# Designing a minibinder for a CRISPR-associated protein

This site, on a CRISPR-associated protein from the Bacteroidota/Chlorobiota group, mixes oily side chains with charged and polar groups. A binder has to cover the former while compensating the latter for any water it displaces.

Target sequence: MLLNLSNHPSSSWPEKQIQEANRLFGDIRDMPFPHIDPEASEEDIQRLSEVYKEDILAMRPQAVHIMGELTFCFQLVFKLRQVGIPCLASTTHRTTEDLPNGTKISKFEFVRFRKYDL

The starting design, 74 residues long: HIVVVYSYVSDDYTVIHARDVDDDPNVFYIVYMPGGSSVEDAVAVLSEFVGDDDIDVDDVNEEDVDDIDDFLNI

This is the structural model for those sequences.
């Protein structure tokens, strides 16, 4: 099972991304990415990431797909890797068009899952 | 064939997330429109951009995202 911790539930993923996750990990479970208060301290992020690590560890995923606020992601990935849980992100080709009225159109093409590795 | 799988409408913005289900199965789109635009307005923008009027709105998730900027920058 791949645990998806991001703002994009797996029902919204392109078909090839869903197929690749199913091929590698069997199934996908979604976990909403937490709101990270812009005024939160480093200590607050540390505590929140510890809570998420413990919750994720209890689910026993084969891997965790993590994308979102950078400082929380860094802390959580560090903690999960220490307990032997692999972490992944997805990579895309991205094109954005800005229109005169402030409309933005972004096209994303899924390429692969990439490990958070050292 | 493109399917809208998420939409959110507020007074401040409208956003849709659509995926390609046939021709380019690696591809998805996000459209952001400022102001009180409708889902139909966002679909029309996407249709013009892709050059295809075959865009369905499926049984979409309409919940607000806690961080719209992170959502737009996936």
């Amino acid at each position: 099972m791949l645990l998806n911790l991001s703002n994009h539930p797996s029902s919204s993923w392109p078909e090839k991304q869903i197929q690749e996750a199913n091929r590698l990990f069997g199934d996908i479970r979604d976990m909403p990415f937490p709101h990270i208060d812009p005024e939160a301290s480093e200590e607050d992020i540390q505590r929140l990431s510890e809570v998420y690590k413990e919750d994720i560890l209890a689910m026993r995923p084969q891997a965790v797909h993590i994308m979102g606020e950078l400082t929380f992601c860094f802390q959580l990935v560090f903690k999960l890797r220490q307990v032997g849980i692999p972490c992944l992100a997805s990579t895309t080709h991205r094109t954005t068009e800005d229109l005169p009225n402030g409309t933005k159109i972004s096209k994303f093409e899924f390429v692969r899952f990439r490990k958070y590795d050292l | 064939h493109i399917v809208v799988v998420y939409s959110y409408v507020s007074d401040d913005y409208t956003v849709i997330h659509a995926r390609d289900v046939d021709d380019d199965p690696n591809v998805f789109y996000i459209v952001y429109m400022p102001g009180g635009s409708s889902v139909e307005d966002a679909v029309a923008v996407l249709s013009e951009f892709v050059g295809d009027d075959d865009i369905d709105v499926d049984d979409v998730n309409e919940e607000d995202v806690d961080d719209i900027d992170d959502f737009l920058n996936i």

Every structure and binding outcome here is computed, and none comes from an experiment. Each trial mutates the running best and is compared with it. Residues belong to the binder unless marked as the target's.

Trial 1. Is V27N/F71I likely to strengthen binding? V27 rests against target K107 and E109, while F71 touches target H8 and hydrogen-bonds to it through the backbone. Prediction: No, it probably weakens it greatly. The binder cannot be placed reliably, so there are no contacts to explain the loss.

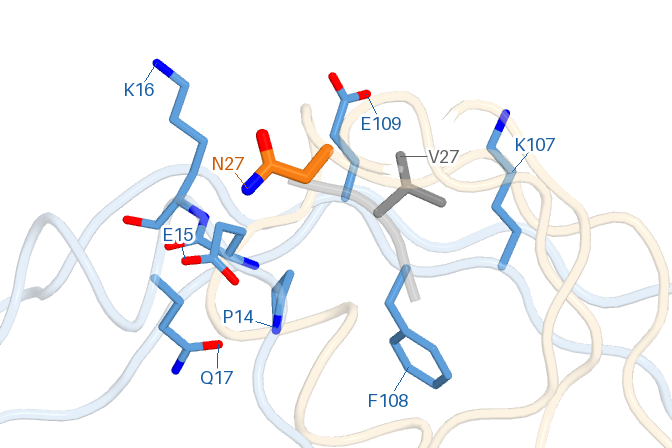
V27N laid onto the earlier design's pose near target K107 and E109, with the old side chain gray, the new one orange and target residues blue. Dashes in these pictures mark polar contacts in a single prediction; a bond that most other predictions lack is treated as absent in the text.

Trial 2. Could P25Y/M33L boost affinity? P25 touches target K16 and makes backbone hydrogen bonds with target E15 and K16; M33 meets target T103. Prediction: No, it likely reduces binding. Y25 keeps the bonds but leans on target E15, and L33 keeps its partner. Losing proline's rigidity may loosen the loop.

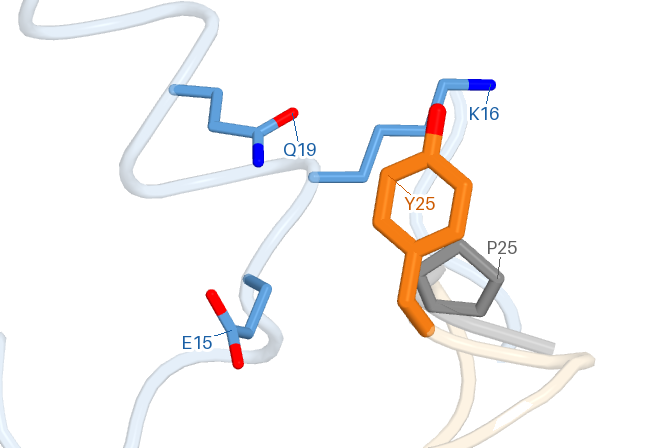
P25Y beside target E15 and K16.

Trial 3. Good or bad for binding: R19V/F71D? R19 forms a salt bridge with target E15 and bonds to the backbone of target W13; F71 lies against target H8. Prediction: Neither good nor bad. Both new residues only graze the target, and the contacts do not explain why this costs so little.

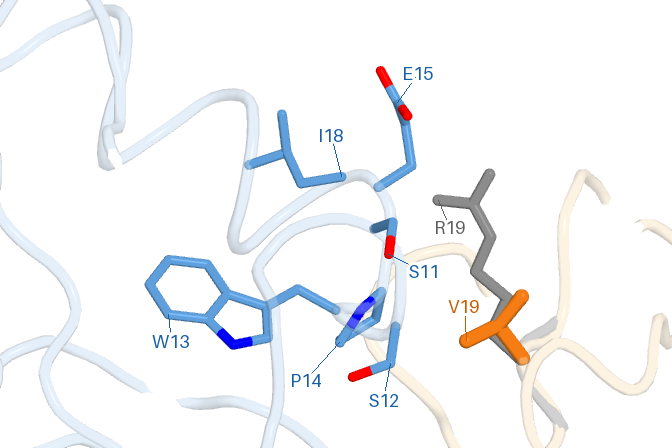
R19V near target S12, W13 and E15.

Trial 4. Is H17Y/N26M/I30V likely to strengthen binding? H17 hydrogen-bonds to target H8 and S12, N26 contacts target K16 and F110, and I30 meets target S106 and F108. Prediction: No, it probably weakens it. M26 and V30 retain their partners, but Y17 loses the bond to target H8 and L72 its bond to target R94. D24 also nears target E109, possibly adding repulsion.

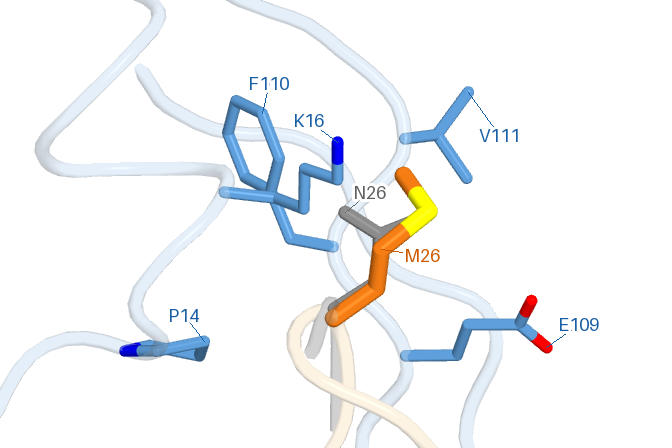
N26M with target K16 and F110.

Trial 5. Could N26D/V27N/Y29F boost affinity? N26 contacts target K16 and F110, V27 touches target K107 and E109, and Y29 also meets target K107. Prediction: No, it likely reduces binding sharply. D26 gains a bond to the backbone of target K16, but P25 lets go of that residue and N27 leaves target E109. F29 keeps its contact. A disturbed loop may be responsible.

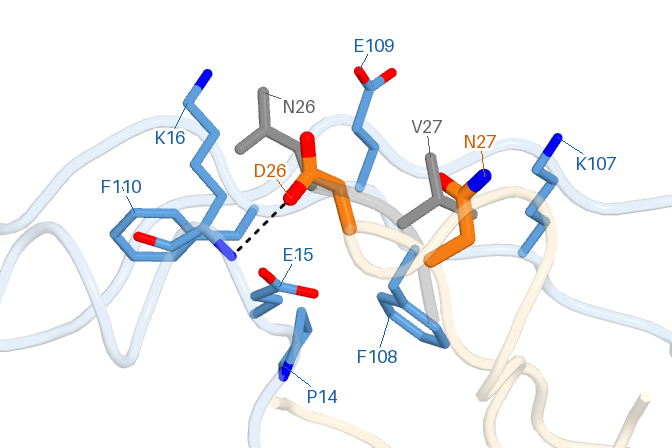
N26D and V27N near target K16, K107 and E109.

Trial 6. Good or bad for binding: P25Y/F28M/D70R? P25 bonds to target E15 and K16, F28 nestles against target P14 and F108, and D70 skims target N7 and E69. Prediction: Very bad. The binder shifts: Y25 loses the backbone bonds, M28 leaves target P14, and R70 finds no stable partner. V5 and H17 also release target S12, suggesting that this side of the interface peels away.

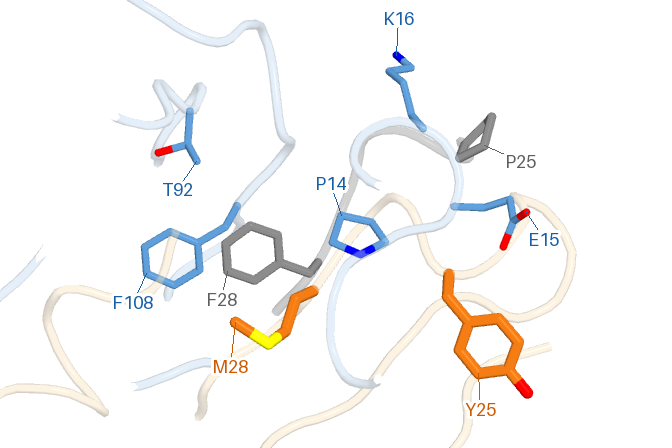
F28M and P25Y with target P14, K16 and F108.

Trial 7. Is H17F/D66E likely to strengthen binding? H17 hydrogen-bonds to target H8 and S12, and D66 rests on target H35. Prediction: No, it probably weakens it. F17 touches both partners without bonding, while E66 hardly reaches its own. As with tyrosine in trial 4, the ring may be a poor substitute because it lacks histidine's nitrogens.

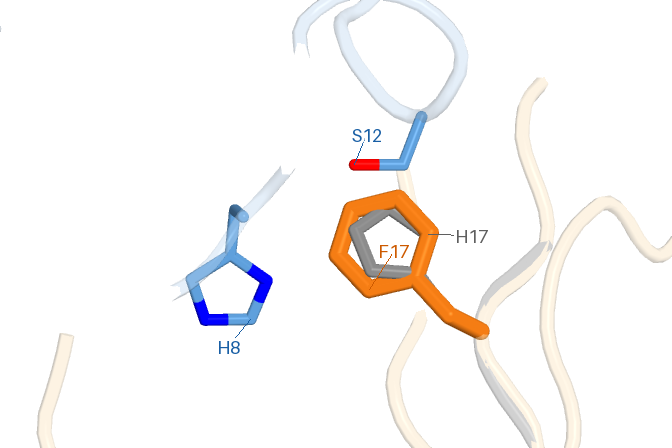
H17F beside target H8 and S12.

Trial 8. Could V27T/F49Y/I74N boost affinity? V27 touches target K107 and E109, F49 covers target E97 and I105, and I74 meets target H8 and F108. Prediction: Yes, it likely boosts binding. These contacts persist, except with target E109, and N73 adds a backbone bond to target R94. More polar side chains may suit these partly polar surroundings. All three mutations enter the running best.

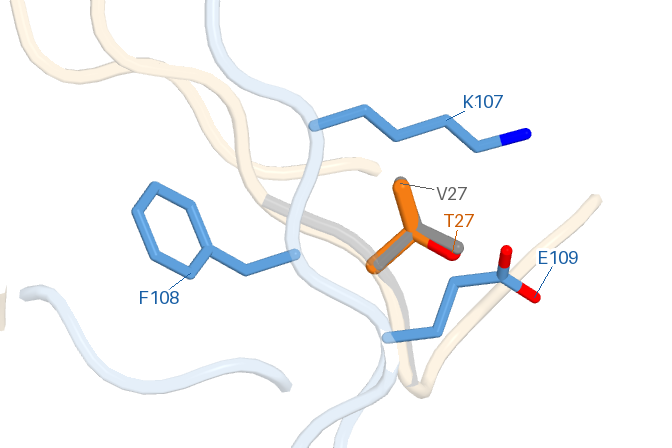
V27T alongside target K107, F108 and E109.

Trial 9. Good or bad for binding: F28M/N74V? F28 sits against target P14 and F108, and N74 against target H8 and F108. Prediction: Very bad. M28 retains only its backbone bond to target F108, V74 has no lasting contact, and H17 releases target S12. A flexible methionine may brace this region less well than a flat ring.

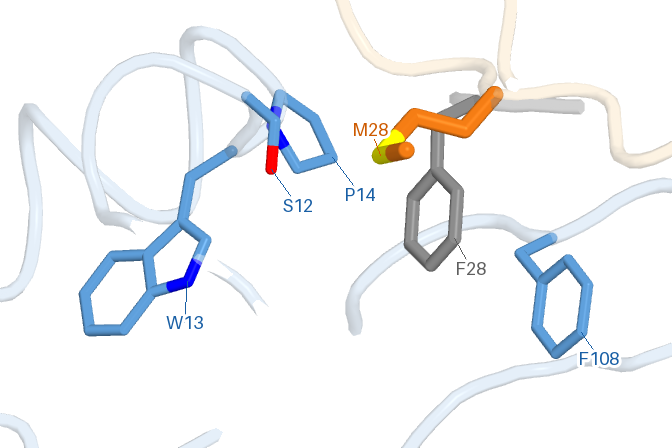
F28M near target P14 and F108.

Trial 10. Is P25M/V31W/N73Q likely to strengthen binding? P25 bonds to target E15 and K16, V31 brushes target residues T103 to I105, and N73 bonds to target R94. Prediction: No, it probably weakens it greatly. No dependable binding arrangement emerges, so a looser loop or a crowding tryptophan can only be guesses.

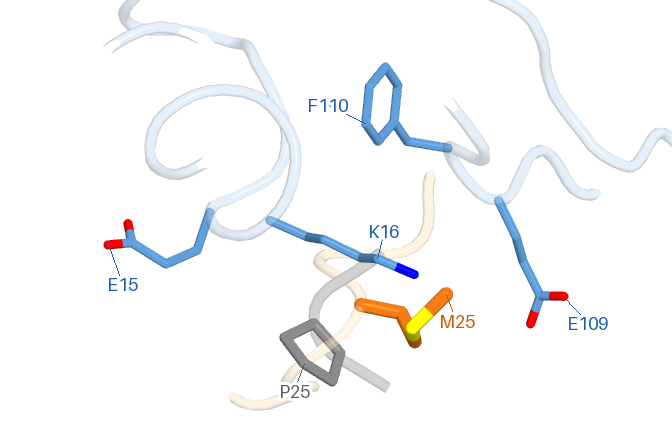
P25M with target E15 and K16.

Trial 11. Could Y32F/Y49F/N74I boost affinity? Y32 pairs backbones with target K104, Y49 covers target E97 and I105, and N74 touches target H8 and F108. Prediction: No, it likely reduces binding. The replacements preserve those contacts, but N73 stops bonding to target R94. Undoing part of trial 8 may unsettle the binder's tail.

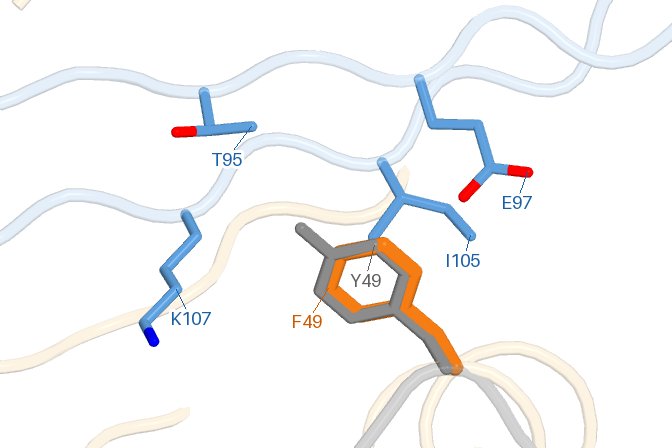
Y49F beside target E97 and I105.

Trial 12. Good or bad for binding: F28T/F71L? F28 lies against target P14 and F108, and F71 against target H8. Prediction: Bad. L71 holds its contacts, while T28 keeps its backbone bond to target F108 but loses the packing there. Threonine is probably too small to span the patch, though a lost bond from N73 to target R94 may also contribute.

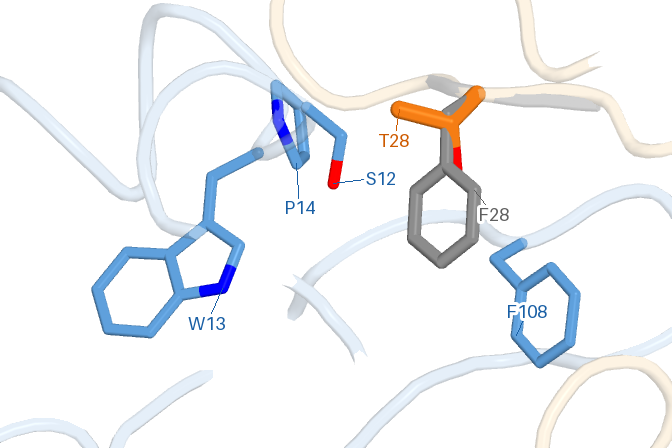
F28T near target P14 and F108.

Trial 13. Is P34L/F71V likely to strengthen binding? P34 rests on target G102, and F71 on target H8. Prediction: No, it probably weakens it greatly. L34 keeps its partner, but V71 disengages and N73 loses a bond to target R94. Valine, a poor helix former, may distort the second helix; losing the contact at 71 was tolerated in trial 3.

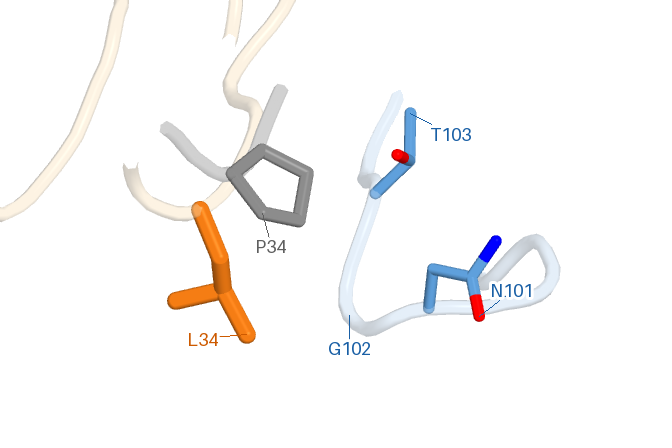
P34L with target N101, G102 and T103.

Trial 14. Could R19M/D67Q boost affinity? R19 engages target W13 and E15, while D67 has no consistent partner. Prediction: No, it likely reduces binding sharply. M19 settles on target S12, and Q67 grazes target N7 and P9. Trial 3 lost the same salt bridge without a predicted penalty, so broken bonds from F71 to target H8 and N73 to target R94 may matter more.

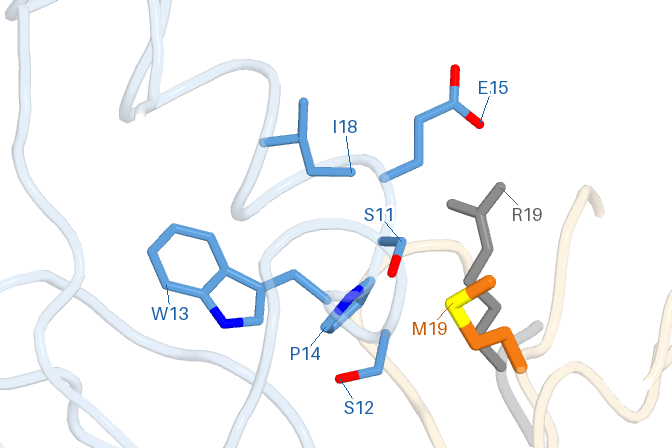
R19M near target S12, W13 and E15.

Trial 15. Good or bad for binding: Y29N/Y49F/N74E? Y29 leans on target K107, Y49 on target E97 and I105, and N74 on target H8 and F108. Prediction: Very bad. The modelled complex is too uncertain to interpret. Removing the ring beside the target lysine is one possible cause.

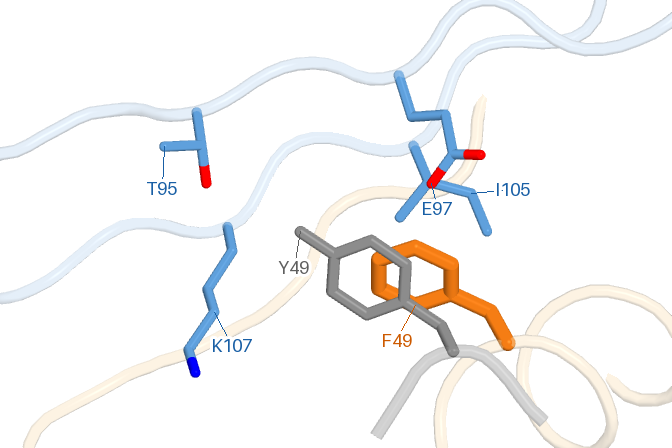
Y49F with target E97, I105 and K107.

Trial 16. Is T27F/F71L likely to strengthen binding? T27 touches target K107, and F71 touches target H8. Prediction: No, it probably weakens it greatly. Both contacts survive and F27 also reaches target E109, yet backbone bonds from P25 to target K16 and N73 to target R94 disappear. A bulky, oily ring may fit badly between charged side chains.

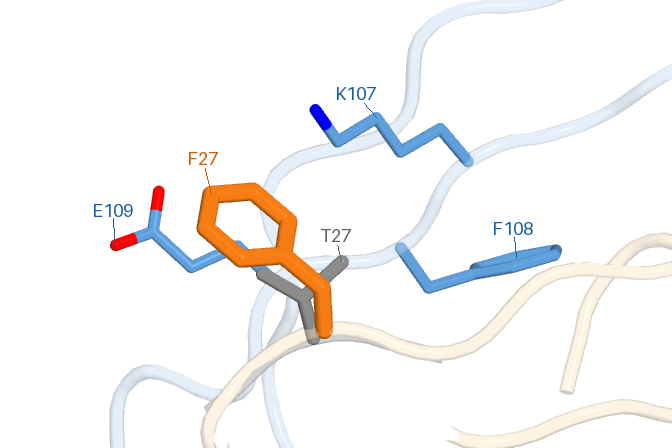
T27F beside target K107 and E109.

Trial 17. Could Y6E/F71Y boost affinity? Y6 makes no sustained target contact, while F71 touches target H8 and bonds to it through the backbone. Prediction: Yes, it likely boosts binding. E6 now meets target P9 and S12, and Y71 adds target N7. The broader coverage plausibly outweighs the loss of N73's backbone bond to target R94. Both mutations join the running best.

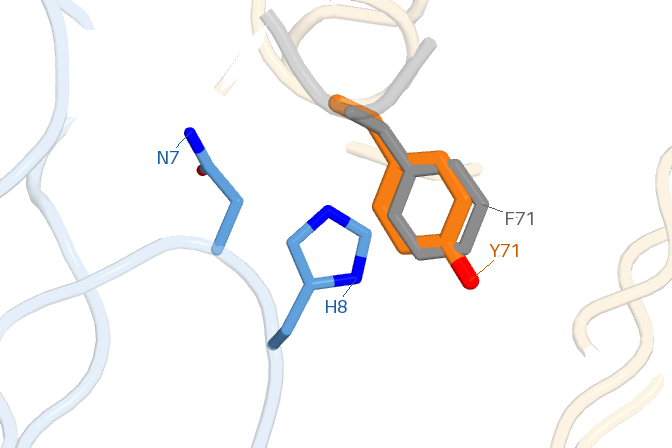
F71Y with target N7 and H8.

Trial 18. Good or bad for binding: F28M/Y71F? F28 contacts target P14 and F108, and Y71 covers target N7 and H8. Prediction: Very bad. M28 keeps its partners, F71 gives up target N7, and D24 approaches the like-charged target E109. These modest changes hardly explain so large a drop, although every trial containing F28M fares similarly.

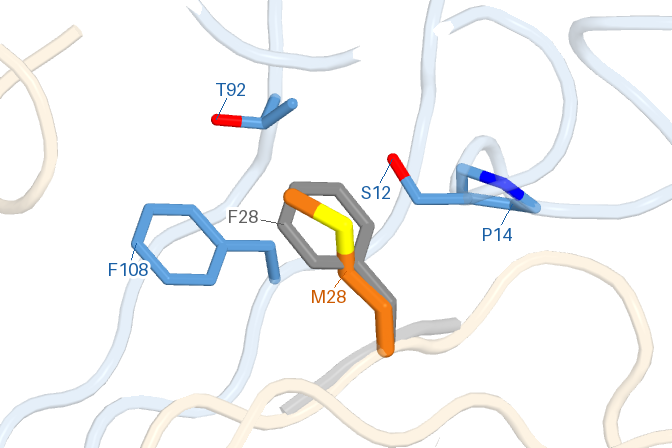
F28M near target P14, T92 and F108.

Trial 19. Is R19K/M33E/N74V likely to strengthen binding? R19 engages target W13 and E15, M33 touches target T103, and N74 now sits against target G68. Prediction: No, probably neutral. K19 preserves arginine's interactions and adds a bond to target S11, E33 keeps its partner, and V74 meets target H8 and F108. D70 releases target N7 and G68, perhaps cancelling the gains.

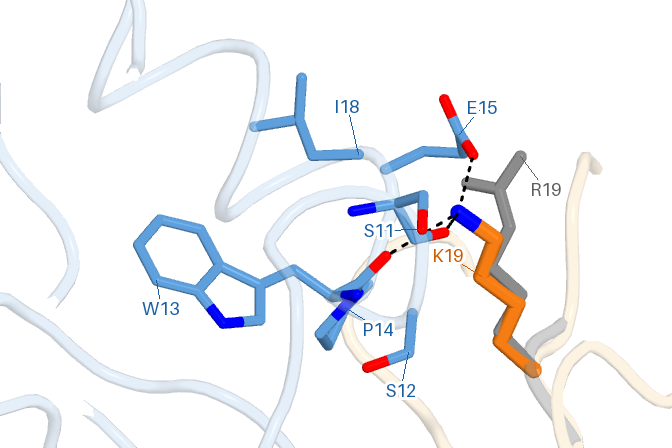
R19K with target S11, W13 and E15.

The overall best comes from trial 17 and carries Y6E/V27T/F49Y/F71Y/I74N: HIVVVESYVSDDYTVIHARDVDDDPNTFYIVYMPGGSSVEDAVAVLSEYVGDDDIDVDDVNEEDVDDIDDYLNN

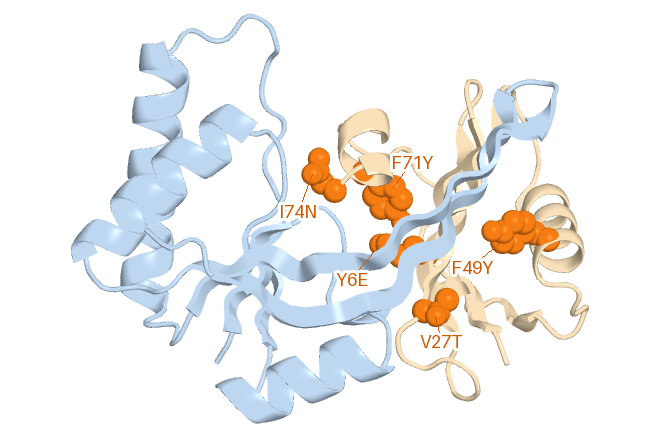
The final complex, with the target pale blue, the binder pale orange and side chains that differ from the start as orange spheres.

What does this target want? The predictions favor a binder whose backbone, at positions 26, 28, 30 and 32, pairs with target F110, F108, S106 and K104. Around that spine they favor phenylalanine at 28 against target P14 and F108, proline at 25 in the loop, and a hydrogen-bonding histidine at 17. Tyrosine at 71 covers target N7 and H8, while L72 and N73 bond to target R94.

They also favor a small threonine at 27, tyrosine at 49, asparagine at 74 and glutamate at 6, although mutations always came in groups and none earns credit alone. Positions 19, 33 and 74 appear to allow some variety.

The changes to avoid, on these predictions, are removing the ring at 28, replacing P25 or H17, putting asparagine or phenylalanine at 27, and placing isoleucine, leucine or valine at 71.